Q: What are the two sequences?

A: The target is a HicA family toxin from a Bacillota type II toxin-antitoxin system: MSQWEKLLQSIRNNPKSVRYDELDKVLRNTGFERKQSGKGSSHYRYVLGTDQIVVPRHGNHVKEVYVKQVIEILSQKGWI

The starting binder is a nanobody, numbered sequentially along its chain: EVQLVESGGGLVQAGGSLRLSCVASGITDELGNLAWYRQPPGNERDWVATINPEKTNYADSVKGRFTVSRDNAKNTLYLQMNSLEPEDTATYYCWDPDRLIWGQGTLVTVSS

Folding the sequences together gives this model.
Amino acid sequence: MSQWEKLLQSIRNNPKSVRYDELDKVLRNTGFERKQSGKGSSHYRYVLGTDQIVVPRHGNHVKEVYVKQVIEILSQKGWI
Amino acid sequence: EVQLVESGGGLVQAGGSLRLSCVASGITDELGNLAWYRQPPGNERDWVATINPEKTNYADSVKGRFTVSRDNAKNTLYLQMNSLEPEDTATYYCWDPDRLIWGQGTLVTVSS
């Protein structure tokens, strides 16, 4: 099992304690591209085809509700 | 160094079929997760299908028409595309998420 797959399993198992850089890595490993946000924004936008995910950063972490949204999308695409 | 090379693209009439190949070179261990993506002209790259050791998933727009398979002895991933429509026109890419590499792509053009 590769390191990013272990990270994805960890995120799925504990979505309440997820760092932004961990979620960013998983999104990039599954083909999403981070797009430029507006100046001063703590919101990051990820795009794959017609799918768009906005990830609000809260310090070094991401709130559980947004982590679960990412998990659902990755599950629908067969990554988990 | 691992490289992915796609082939099998070309011009085909609507309703036709094509089989794409993605050959992975430089692999010293088994293939893990792999995926097919496509980029229609003037649009963003989009997900088509994912294959891993346990399952295969397809985008809704291709379910029932496209089939992914692999030949581990040849380190090759296949995409069988049937009932092609003009909307399937795109450059098709193979993606290795473990190594973060894309192939160069193979162009499929479906004419009506």

Q: Where does it sit?

A: It covers the target's helical Trp4, Asn29 and Lys77, strand residue Leu48 and loop residue Trp79, using its CDR loops and framework. All structures and binding changes here are computed predictions, not laboratory measurements.

Q: What do N57Q in CDR2 and D98R in CDR3 do together?

A: The modelled interaction gets weaker, and no reliable pose emerges. In the parent sequence, Asn57 rests on target Gly78, while Asp98 hydrogen-bonds to target Ser2 and Trp4. Either substitution could be responsible.

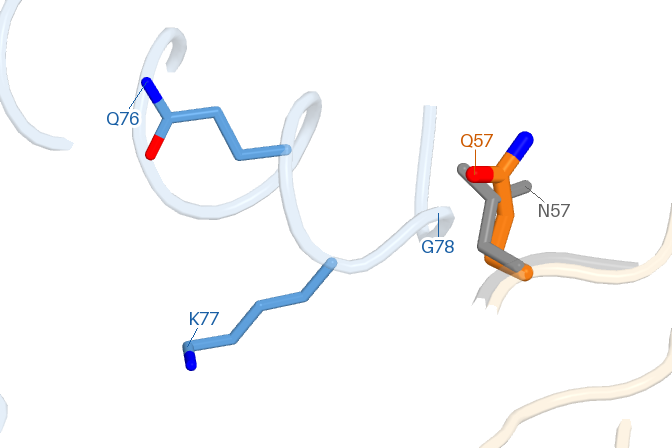
N57Q overlaid on the earlier pose near target Gln76, Lys77 and Gly78, with the old side chain gray, the new orange and the target blue. Dashes in these pictures mark polar contacts in a single prediction; the text follows the consensus of the predictions, so the two can differ.

Q: And N57F with P97Y in CDR3?

A: This candidate is also predicted to be weaker, with an uncertain pose. Pro97 normally lies against target Trp4 and Trp79. Two new aromatic rings may crowd the site, but their effects cannot be separated.

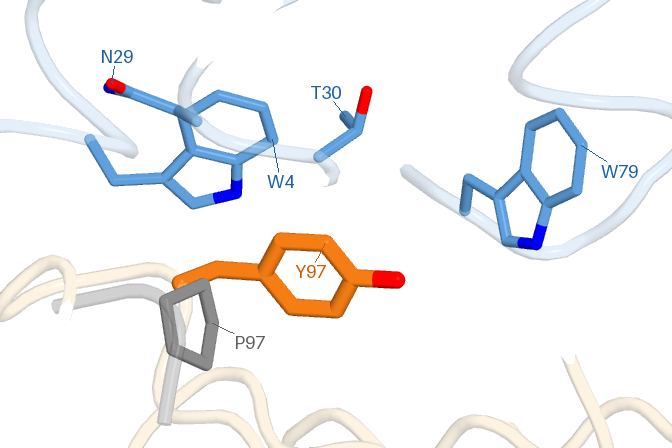
P97Y near target Trp4, Asn29, Thr30 and Trp79.

Q: What about W95F in CDR3?

A: The modelled interaction gets stronger. Phenylalanine stays against target Asn29, giving up tryptophan's hydrogen bond to that residue's backbone and its contact with target Trp79. Binder Trp102 now reaches target Gly31, so the smaller ring may let the surfaces settle differently. W95F is carried forward.

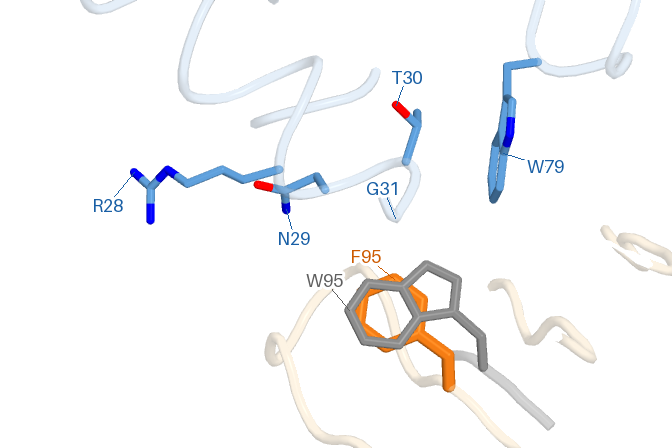
W95F near target Arg28 to Gly31 and Trp79.

Q: How do N33R in CDR1 and T50S in CDR2 fare?

A: They strengthen the modelled interaction, and both join the parent sequence. Arg33 turns a hydrogen bond with target Glu5 into a salt bridge and lies against target Trp79, which Ser50 no longer touches as threonine did. Charge pairing plausibly helps, though neither substitution is isolated.

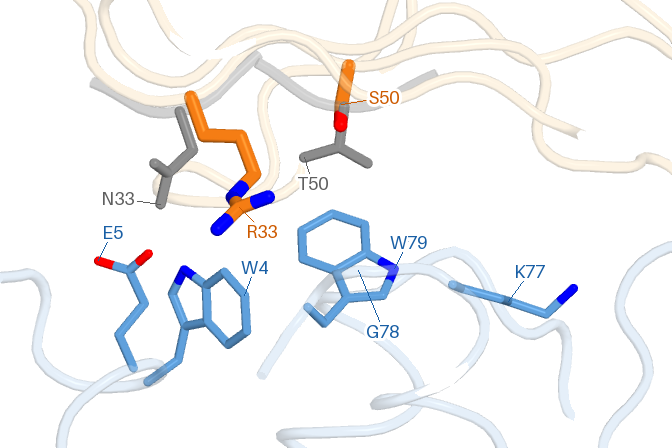
N33R and T50S near target Trp4, Glu5 and Lys77 to Trp79.

Q: What does F95L do?

A: The modelled interaction is essentially unchanged. Leucine touches target Thr30 instead of Asn29, suggesting that a ring is not essential in this pose. Phe95 stays.

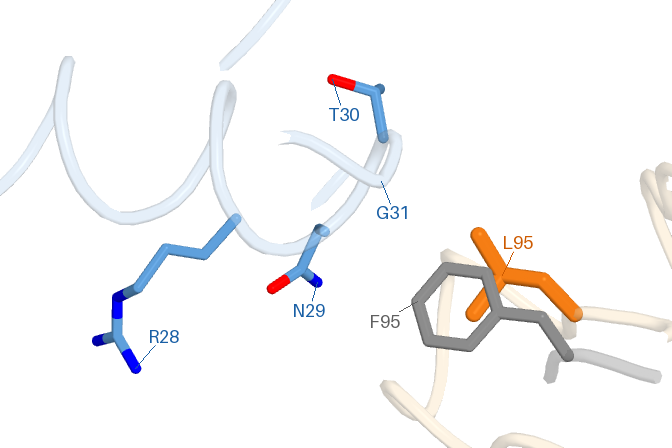
F95L near target Arg28 to Gly31.

Q: And F95W?

A: It weakens the modelled interaction, despite restoring the hydrogen bond to target Asn29's backbone. Tryptophan now trails phenylalanine in two backgrounds, perhaps because its bulk costs more than the bond returns.

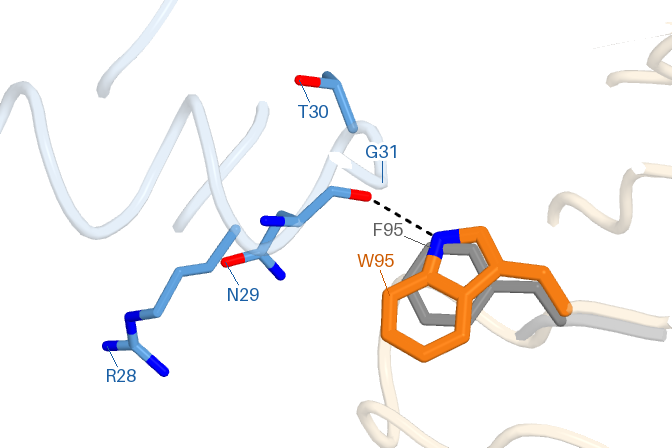
F95W near target Arg28 to Gly31.

Q: What happens with R33F?

A: The modelled interaction gets much weaker. Phenylalanine still touches target Trp79 but cannot form the salt bridge with target Glu5. Nonpolar contact alone seems insufficient here.

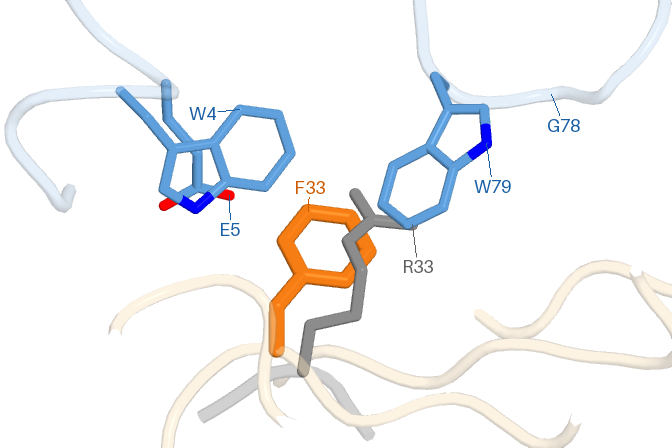
R33F near target Trp4, Glu5, Gly78 and Trp79.

Q: And R33Q with L100S in CDR3?

A: The pair gives a weaker modelled interaction. Gln33 trades the salt bridge for a hydrogen bond to target Trp79's backbone, and Ser100 hydrogen-bonds to target Asn29 where leucine packed against it. The new bonds apparently fail to repay the lost charge, the lost packing, or both.

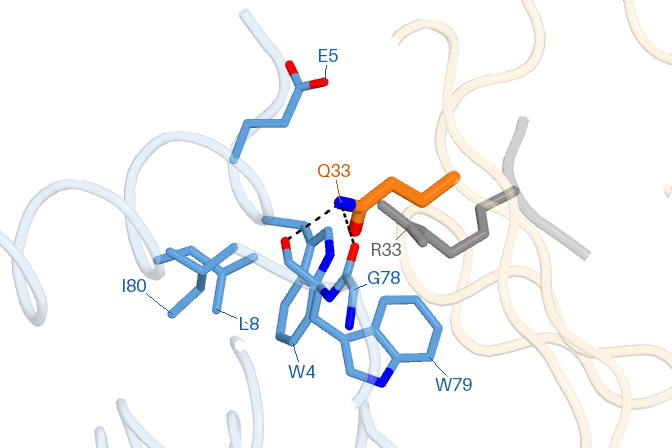
R33Q near target Trp4, Glu5, Leu8 and Gly78 to Ile80.

Q: What about L100N?

A: The modelled interaction weakens. Asparagine still touches target Asn29, so the contacts offer little explanation. Leucine's nonpolar surface may simply suit the spot better.

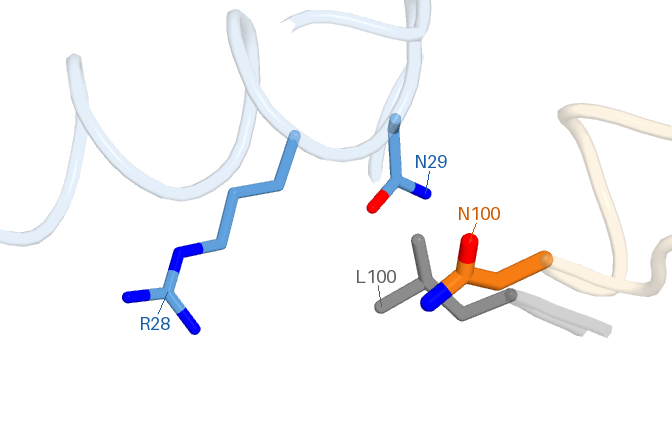
L100N near target Arg28 and Asn29.

Q: How does D98V fare?

A: A much weaker interaction is predicted. Valine removes a negative charge near target Glu5 and touches that residue, but loses the hydrogen bonds to target Ser2 and Trp4. Binder Pro97 also lets go of target Trp4 and Asn29, so Asp98 may help position the loop.

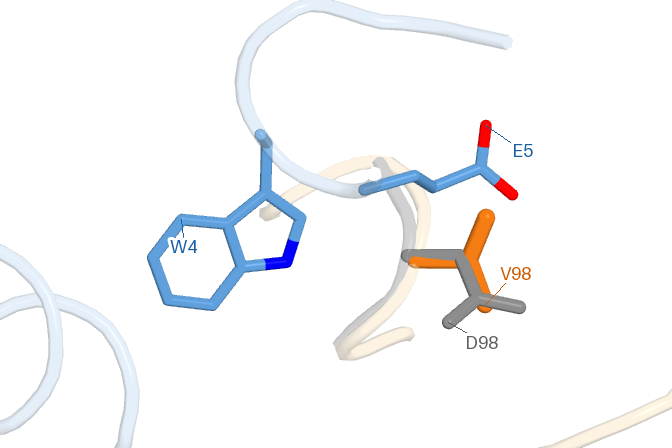
D98V near target Trp4 and Glu5, with the old binder overlaid on the new pose.

Q: And L100P?

A: The modelled interaction gets weaker. Proline keeps contact with target Asn29, but is shorter than leucine and constrains the backbone, either of which might matter.

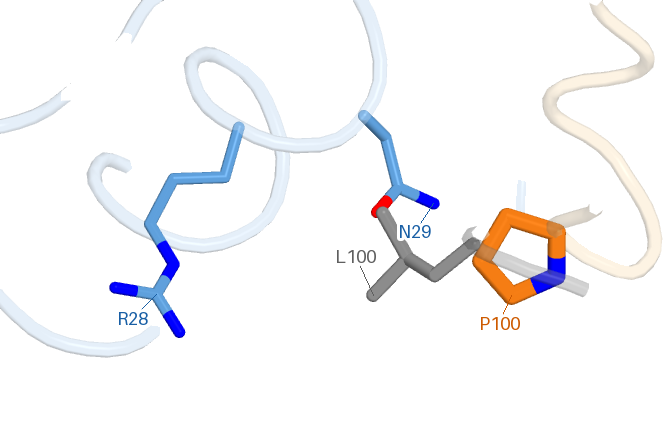
L100P near target Arg28 and Asn29.

Q: What does P97M do?

A: The modelled interaction gets much stronger, and this candidate becomes the parent sequence. Methionine keeps contact with target Trp79, while its backbone hydrogen-bonds to target Trp4 instead of Asn29. A flexible side chain and freer backbone may allow a better fit.

The wider interface shifts too. Binder Arg45 gains a hydrogen bond to target Gly31's backbone, and binder Arg33 leaves target Glu5 for Trp79's backbone, so that salt bridge is dispensable in this pose.

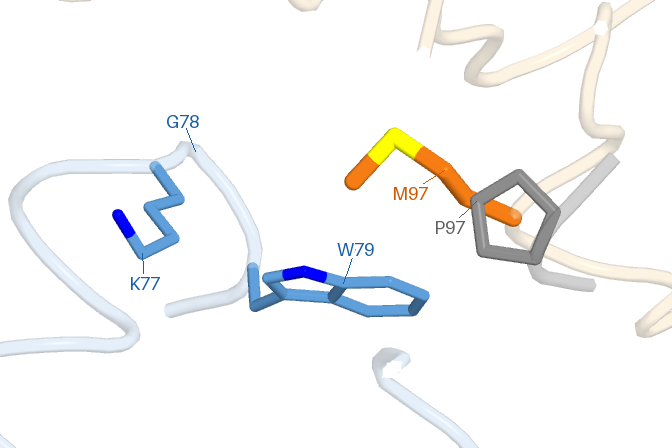
P97M near target Lys77 to Trp79, with the old binder overlaid on the new pose.

Q: How does L100N fare in this background?

A: It makes the modelled interaction much weaker. Leu100 now touches both target Trp4 and Asn29, whereas asparagine reaches only Asn29. Losing nonpolar contact with the tryptophan could explain the larger penalty.

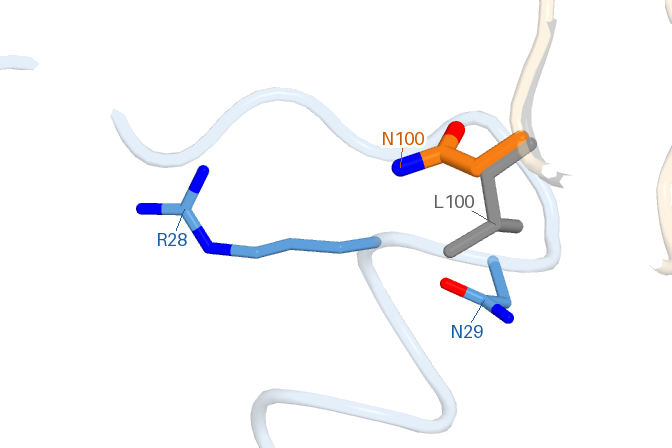
L100N near target Arg28 and Asn29, with the old binder overlaid on the new pose.

Q: What about N52F in CDR2 with F95L?

A: Together they weaken the modelled interaction. Phe52 touches target Trp79 but drops asparagine's hydrogen bond to target Gly78's backbone. Leu95 loses the contact that Phe95 now makes with Trp79 and only grazes target Arg28, Asn29 and Gly31. F95L was neutral before, but the pose has shifted, so either substitution may contribute.

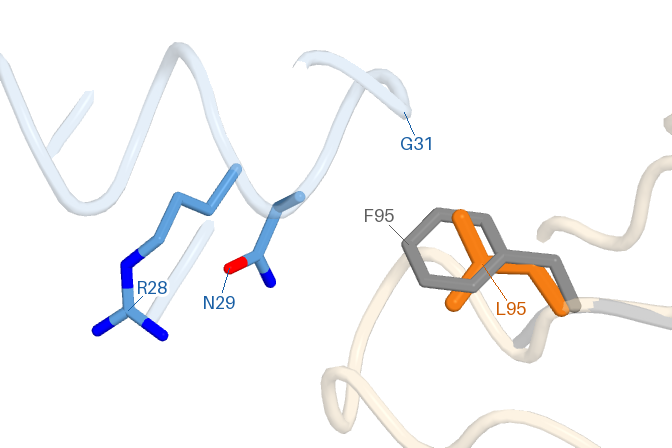
F95L near target Arg28, Asn29 and Gly31, with the old binder overlaid on the new pose.

Q: And L100R?

A: The modelled interaction is far weaker. Arginine keeps both of leucine's contacts but brings a positive charge close to target Lys25, and repulsion is a likely cause. Binder Arg45 also loses its hold on target Gly31 and Leu48.

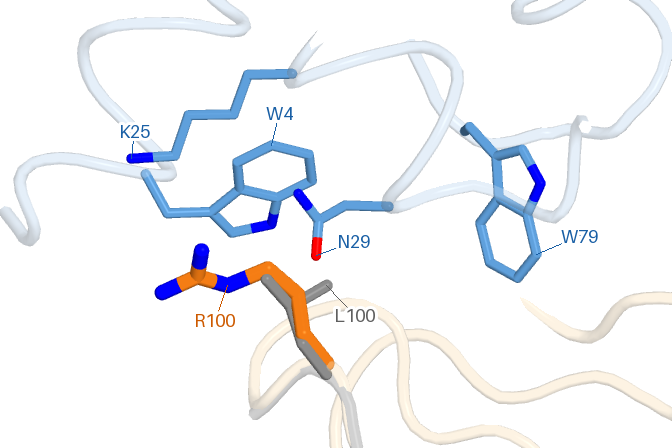
L100R near target Trp4, Lys25, Asn29 and Trp79.

Q: What do N52Q and N57Q do?

A: The modelled interaction gets much weaker, leaving no dependable pose. In the parent sequence, Asn52 bonds to target Gly78's backbone and Asn57 rests on target Lys77. The longer amides may fit poorly, though the cause is unresolved.

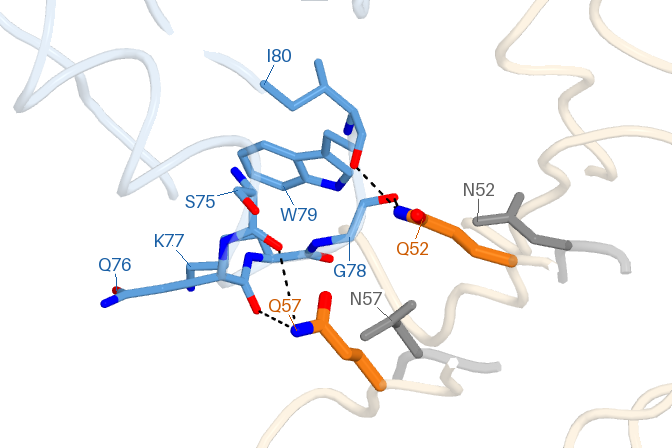
N52Q and N57Q near target Ser75 to Ile80.

Q: And N52K?

A: The modelled interaction stays about level. Lysine only brushes target Gly78, so asparagine's hydrogen bond appears expendable. Asn52 is retained.

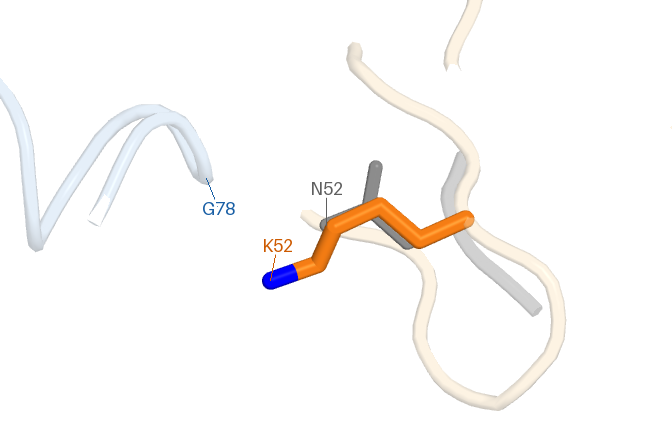
N52K near target Gly78.

Q: Which design is best overall?

A: The candidate carrying N33R, T50S, W95F and P97M, whose modelled interaction is much stronger than at the start, with a confidently predicted interface: EVQLVESGGGLVQAGGSLRLSCVASGITDELGRLAWYRQPPGNERDWVASINPEKTNYADSVKGRFTVSRDNAKNTLYLQMNSLEPEDTATYYCFDMDRLIWGQGTLVTVSS

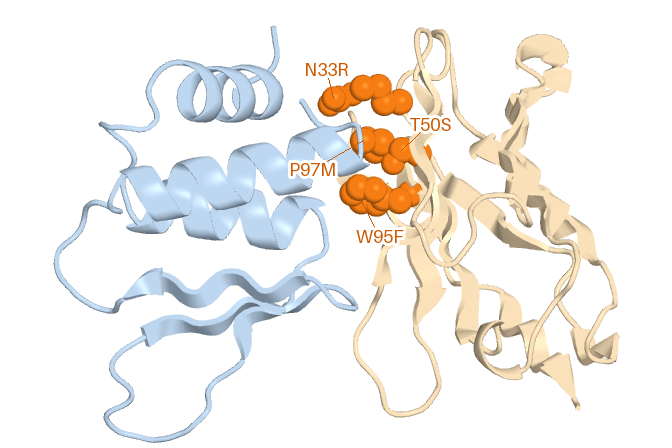
The final complex, with the target pale blue, the binder pale orange and substituted side chains as orange spheres.

Q: What does this target want from a binder?

A: The predictions favor nonpolar CDR3 side chains against the target's two tryptophans: binder Phe95 and Met97 on Trp79, and binder Leu100 on Trp4 and Asn29. They also favor polar groups along the backbone of target Lys77 to Trp79, supplied by binder Ser50, Asn52 and Arg33, although position 52 tolerates lysine. Binder framework residues Tyr37 and Glu44 to Trp47 cover the target around Leu48, with Glu44 pairing with target Lys35, but these positions were never varied.

On the binder, the predictions argue against tryptophan at 95, phenylalanine at 33, valine at 98, and asparagine, proline or arginine at 100, where positive charge meets target Lys25. Every candidate replacing Asn57 loses a reliable pose, though always alongside another substitution. An extra hydrogen bond is no guarantee of improvement, and overall fit appears to count for more.